Recognition of a sigma factor 70 region 1.1 domain by a helical minibinder

A tyrosine flanked by leucines and acidic residues marks the helical binding site on this target, an RNA polymerase sigma factor 70 region 1.1 domain-containing protein from Chloroflexota. All structures here, and all verdicts on whether binding rises, falls or holds, come from computation rather than measurement.

Target: MSEQPSAPHELASPLARLFHIARQQGYLTYDDILAVMPEPDQDLDQLDRLYAALLAAGIPYGDASAFDEGAK

Starting minibinder: MERYVREALEIAAGSDDGEFRRAVTFEAGKFRFHKALLEKGAENQMERARRSLRETGDLEAFERERKRIKRRLKKAMKKLERRARENLEEILAQ

Co-folded model of the target and the binder:
Amino acid sequence: MSEQPSAPHELASPLARLFHIARQQGYLTYDDILAVMPEPDQDLDQLDRLYAALLAAGIPYGDASAFDEGAK
Amino acid sequence: MERYVREALEIAAGSDDGEFRRAVTFEAGKFRFHKALLEKGAENQMERARRSLRETGDLEAFERERKRIKRRLKKAMKKLERRARENLEEILAQ
């Protein structure tokens, strides 16, 4: 058996995916978060945990315009 | 609810209790983070609804979806505001 689905711990999976993105670009946009969590109103506790994790890790977040590098 | 958050932050700014200030600041930031995500999500859903209207011409389906999006956002915002108010009231009561 070479591959395992990660479905049993889906809450950890969304956070892990977001932190992978944050490591790559140094920040998270709201659209980045919504791509992983498309219905944020369905689990406010998950958002609570995400917010706490972002603060603990010092990851900046915001609207994409706050991080626009390619203005040229 | 933004008024309640602003007033709580003003009270915290005037306090020399660092733990109290950190608790209020955390809750205010969390509320604004959640609100921004809910609003952005609803904006994205509205954009998709407008695109579907342009592609299909189905005005009745668009009006049903627009009302659904707005009703869902309003319900989610009320739930978020209730949670944040309860947390802030608990902090302020200490």

The binder's second helix lies across target Y51 and its hydrophobic neighbours, while the third faces target E39, D41, D45 and D48. Swaps are always in the binder, and the residues they contact are the target's. Each design is compared with the baseline, the best design so far.

1. The swaps are H to K at position 34, where histidine touches L47 and hydrogen-bonds to D48, and L to M at position 80, which grazes L44. Bottom line: improved predicted binding, and both enter the baseline. Lysine keeps the L47 contact and forms a salt bridge with D48, while binder K30 loses its own. Methionine still only grazes L44. Either swap could be responsible.

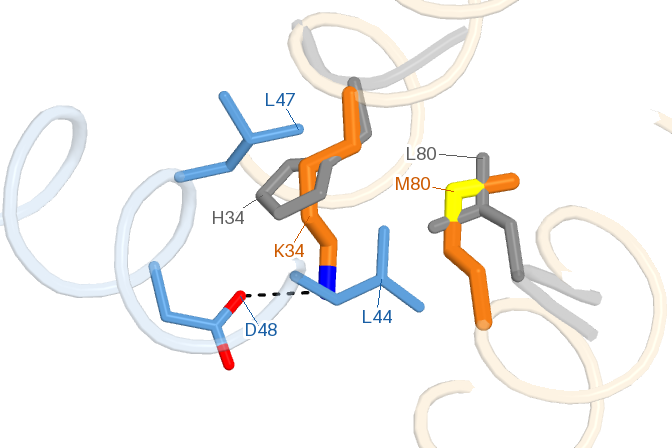
H to K at position 34 and L to M at position 80 with target L44, L47 and D48; old side chains are gray, new ones orange and target residues blue. These views use one predicted model apiece and draw its polar contacts as dashes; the discussion ignores those that don't recur across predictions.

2. L to Y at position 38 replaces a leucine resting on P40, D41 and L44; A to S at position 76 alters a contact with D41. What the pair produces in the model is weaker binding. Tyrosine trades L44 for L47, and serine hydrogen-bonds to D41. The ring may fit less well, outweighing the new bond.

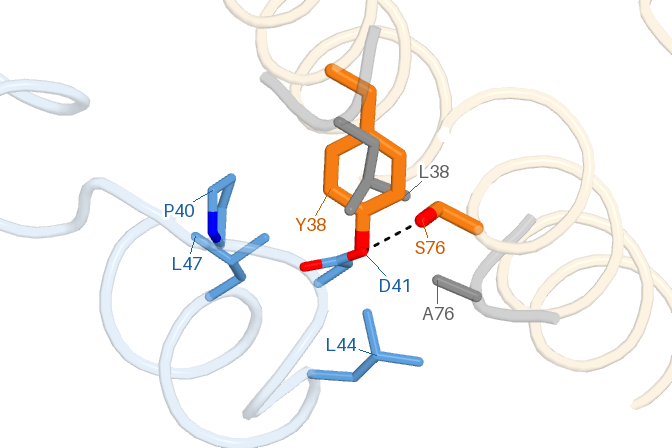
L to Y at position 38 and A to S at position 76 with target P40, D41, L44 and L47.

3. K to A at position 30 shortens a side chain lying against D48 and Y51. With it come A to L at position 76, beside D41, and M to H at position 80, near L44. After these swaps, predicted affinity is much lower. Alanine retains only Y51, leucine still meets D41, and histidine makes no lasting contact. Losing lysine's reach and charge beside an aspartate is one plausible cause.

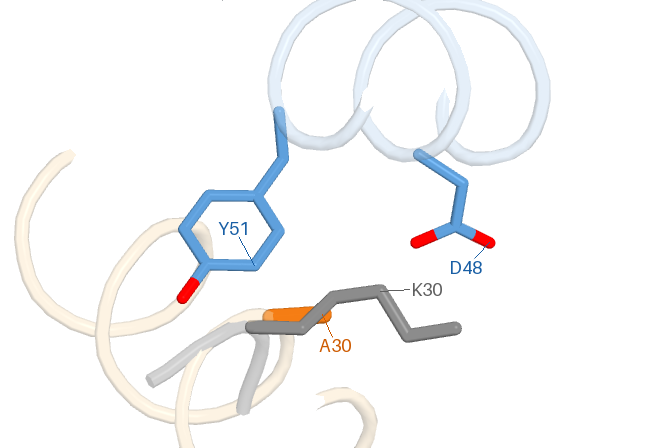
K to A at position 30 with target D48 and Y51.

4. This design has F to Y at position 26 (touching Y51, A52 and L55), L to R at position 38 (P40, D41 and L44) and R to N at position 72 (salt bridges to E39 and D41). Introduced into the baseline, they produce no net change in computed binding and are not kept. Tyrosine holds Y51 and L55. Asparagine loses contact, but the new arginine pairs with D41, perhaps compensating.

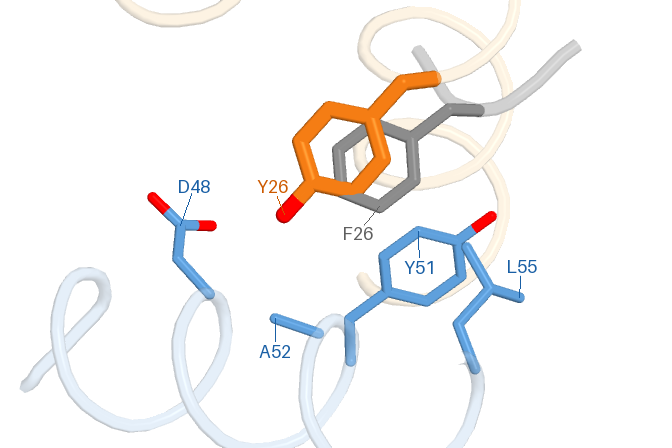
F to Y at position 26 with target D48, Y51, A52 and L55.

5. Y to F at position 4, away from the interface, joins F to Y at position 26, over Y51, A52 and L55, and K to M at position 34, which touches L47 and pairs with D48. The prediction: a better binder, and all three pass into the baseline. F4 makes no contact, and Y26 keeps Y51 and L55. Methionine lies against L44 and L47, while binder K30 regains its D48 salt bridge. This division of greasy and charged contacts may explain the gain, though no swap is isolated.

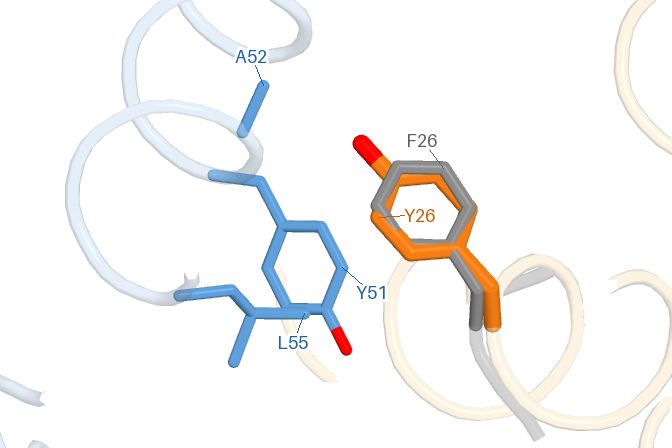
F to Y at position 26 with target Y51, A52 and L55.

6. A to G at position 36 removes a methyl group resting on Y30, and M to L at position 80 alters a marginal contact with L44. Bottom line: poorer predicted binding. Glycine scarcely reaches Y30, and leucine remains marginal. Glycine's low helix propensity may add to the cost of the lost packing.

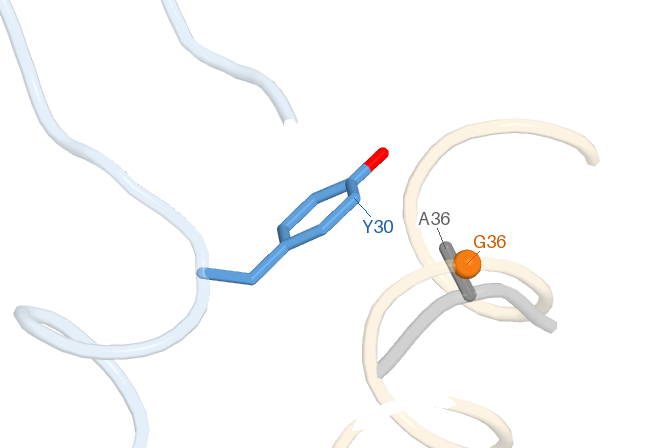
A to G at position 36 with target Y30.

7. The swaps are Y to I at position 26 (touching Y51 and L55), L to Y at position 37 (Y30, I33 and L34) and K to H at position 40 (Y30). What they produce is much weaker modelled binding. Isoleucine loses Y51. Tyrosine exchanges Y30 for L47 and hydrogen-bonds to the backbone of target M37, while histidine touches Y30 and L34. Disturbing both ends of the hydrophobic surface probably costs more than these additions return.

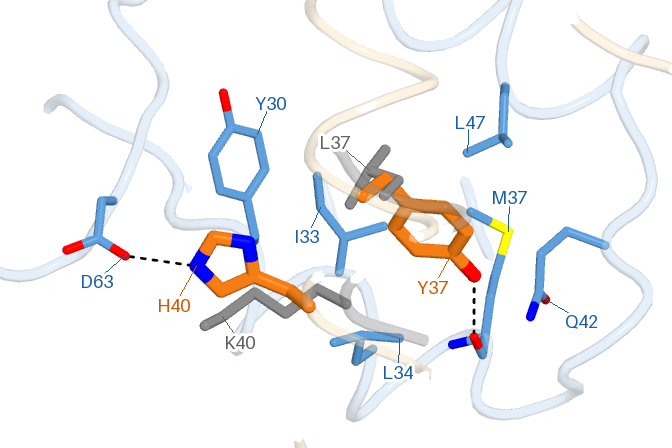
L to Y at position 37 and K to H at position 40 with target Y30, I33, L34, M37 and L47.

8. L to V at position 37, against Y30, I33 and L34, accompanies M to F at position 80, near L44, and R to F at position 83, where arginine touches L44 and pairs with D45 and D48. Afterwards, expected affinity is far lower. Valine adds P40 and L47, F80 only brushes L44, and F83 has no stable contact. The lost salt bridges are the likeliest cause.

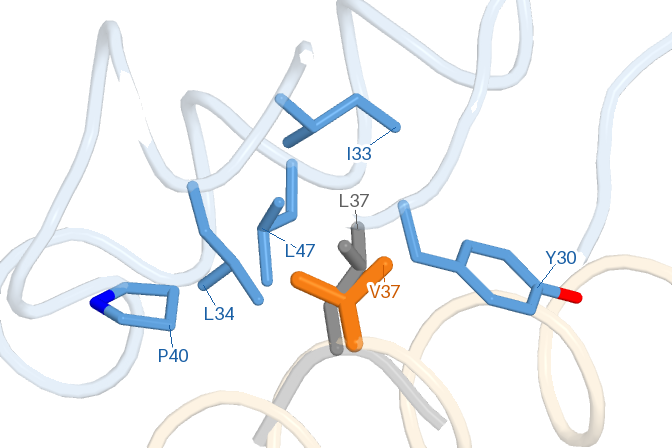
L to V at position 37 with target Y30, I33, L34, P40 and L47.

9. A to E at position 76, beside D41, comes with R to Y at position 83, the partner of L44, D45 and D48. In the baseline, they produce a predicted loss in binding. Tyrosine keeps L44 and hydrogen-bonds to both aspartates, while glutamate puts a negative charge near D41. Both swaps make the binder less positive opposite an acidic surface, a likely penalty.

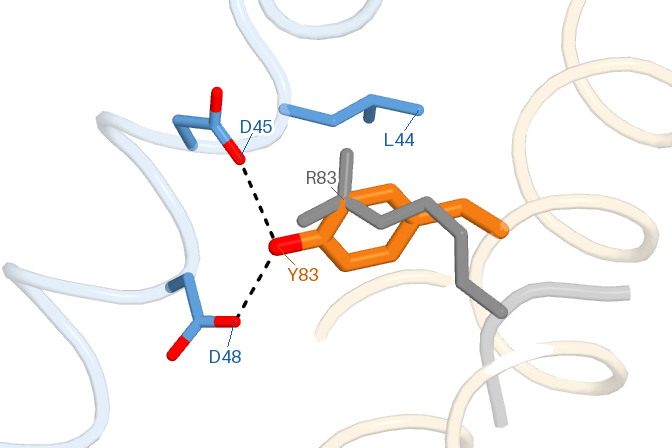
R to Y at position 83 with target L44, D45 and D48.

10. L to Y at position 37, against Y30, I33 and L34, is paired with Q to N at position 45, which skims P38, E39 and D41. The prediction: a worse binder. Tyrosine again loses Y30, gaining P40, L47, L50 and a hydrogen bond to the target M37 backbone; asparagine only skims E39. Wider contact need not mean better fit, and the ring may be too bulky.

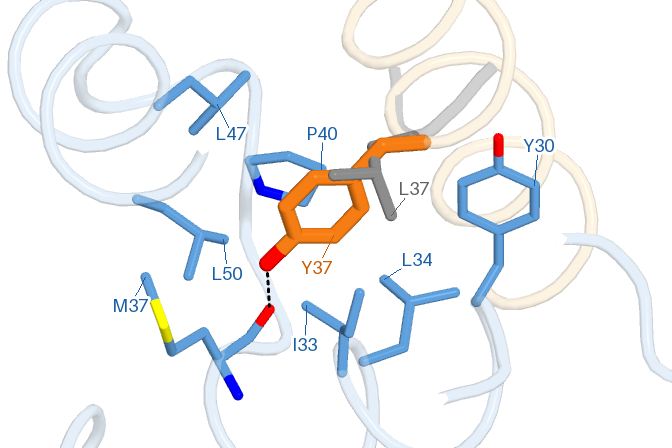
L to Y at position 37 with target Y30, I33, L34, M37, P40, L47 and L50.

11. F to W at position 33 enlarges a ring nestled among I33, L50, Y51, L54 and Y61; N to Q at position 44 lengthens a side chain grazing L34. Bottom line: poorer computed binding. Glutamine touches L34 and hydrogen-bonds to D31. Tryptophan gains Y30 and L47 but loses L54, and binder M34 and L38 both leave target L44, suggesting that the larger ring shifts the helix.

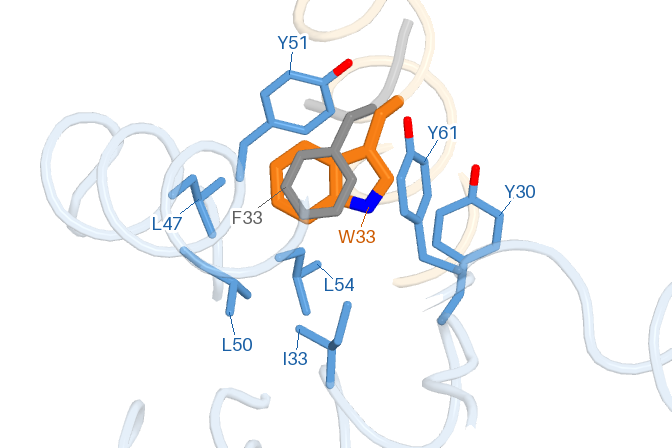
F to W at position 33 with target Y30, I33, L47, L50, Y51, L54 and Y61.

12. The swaps are L to W at position 38, against P40, D41 and L44, and Q to S at position 45, skimming P38, E39 and D41. What they produce is weaker predicted binding. Serine loses touch, while tryptophan keeps leucine's partners and adds L47. Binder M34 comes off target L44, so crowding is possible, but the contacts give no clear explanation.

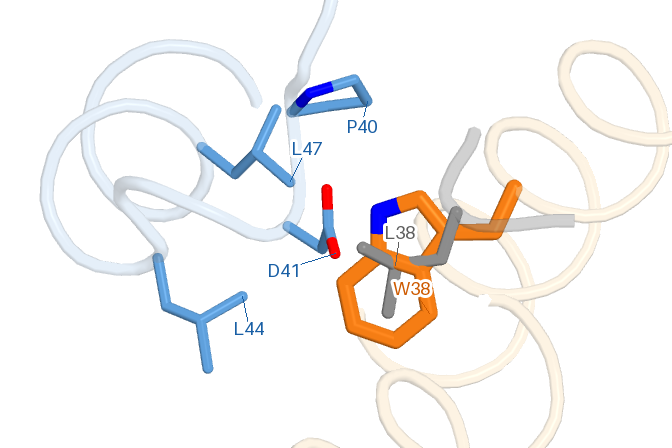
L to W at position 38 with target P40, D41, L44 and L47.

13. This design has M to I at position 34 (touching L44 and L47), A to I at position 36 (Y30) and E to K at position 43 (no contact). After these swaps, modelled affinity is about the same, and the baseline stands. I34 retains L47, I36 retains Y30, and K43 stays clear of the target. Positions 34 and 36 seem to tolerate a branched hydrophobic side chain.

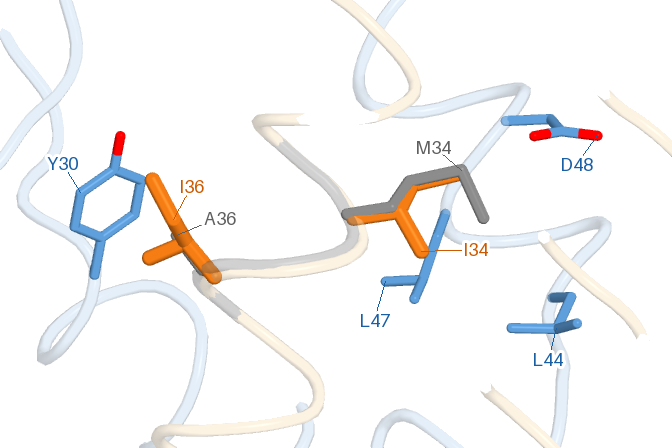
M to I at position 34 and A to I at position 36 with target Y30, L44, L47 and D48.

14. Q to H at position 45, near P38, E39 and D41, joins M to R at position 80, near L44, and R to F at position 83, the partner of L44, D45 and D48. In the baseline, they produce a large predicted loss in binding. Histidine hydrogen-bonds to E39 and R80 pairs with D48, but F83 again disengages. A neighbouring arginine apparently cannot stand in for binder R83.

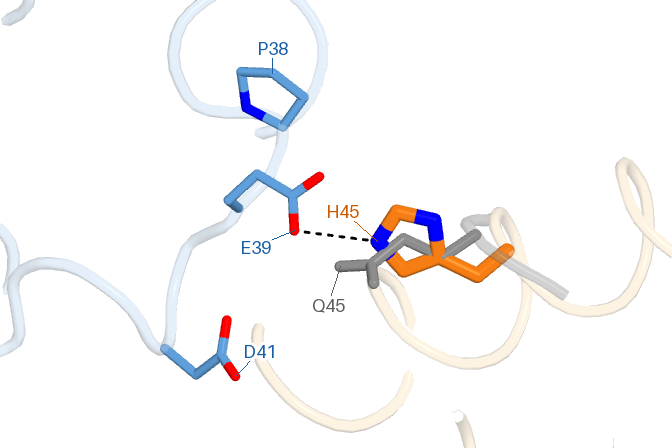
Q to H at position 45 with target P38, E39 and D41.

15. The swaps are K to I at position 30 (touching D48 and Y51), F to Y at position 33 (I33, L50, Y51, L54 and Y61) and A to M at position 36 (Y30). The prediction: a worse binder. Methionine keeps Y30, but isoleucine cannot form the D48 salt bridge. Tyrosine hydrogen-bonds to the L47 backbone and loses I33, L50 and L54, suggesting that its hydroxyl draws the ring out of the pocket.

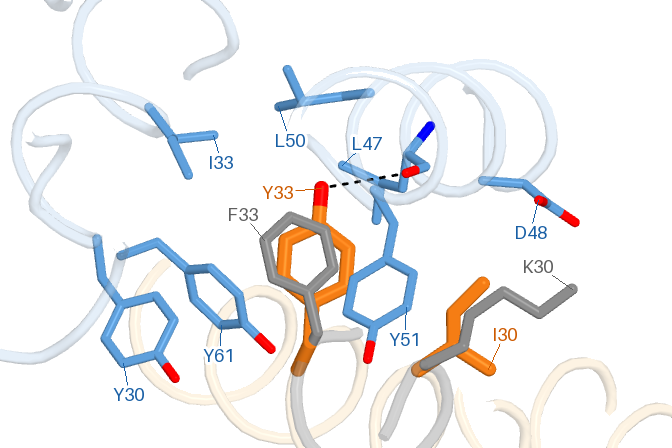
F to Y at position 33 and K to I at position 30 with target I33, L47, D48, L50, Y51 and Y61.

16. Y to N at position 26 (touching Y51 and L55) comes with G to W at position 29 (grazing Y51 and Y61) and K to R at position 30 (D48 and Y51). Bottom line: poorer predicted binding. Asparagine hydrogen-bonds to Y51 but abandons L55, and tryptophan adds little contact. R30 pairs with D48, while binder R83 loses both D48 and L44. Lost aromatic packing and competition between the arginines are both plausible causes.

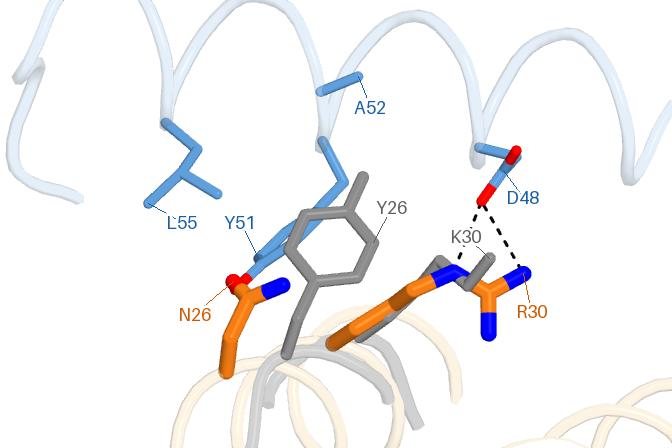
K to R at position 30 and Y to N at position 26 with target D48, Y51, A52 and L55.

The best design overall is design 5, which has a confidently modelled interface and is predicted to bind better than the start. It carries F4, Y26, M34 and M80.

Final minibinder: MERFVREALEIAAGSDDGEFRRAVTYEAGKFRFMKALLEKGAENQMERARRSLRETGDLEAFERERKRIKRRLKKAMKKMERRARENLEEILAQ

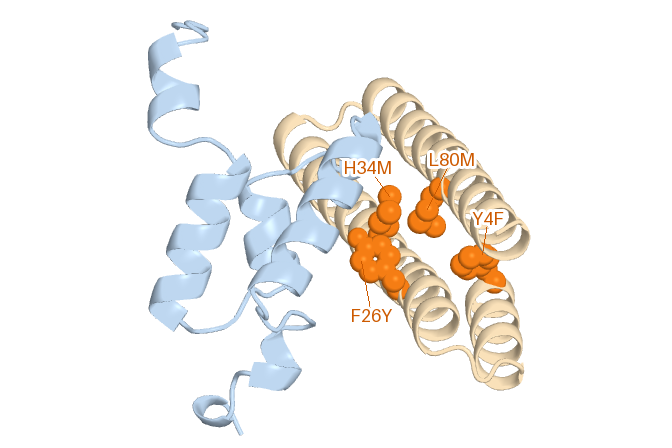
The final complex, with the target pale blue, the binder pale orange and side chains that differ from the start as orange spheres.

The predictions favor a closely fitted hydrophobic strip bordered by positive charge, although every swap was tested alongside others. The strip needs an aromatic ring at binder position 26 for target Y51 and L55, phenylalanine at 33 for the pocket around L50, L54 and Y61, and leucine at 37 for Y30, I33 and L34. Methionine or isoleucine suits position 34, alanine or isoleucine 36, and leucine 38. At the border, the predictions favor binder K30 opposite target D48, binder R83 opposite D45 and D48, and an arginine within reach of D41. They disfavor rings at 37, 38 and 83, a larger or more polar ring at 33, glycine at 36 and an acid at 76, even where these add contacts.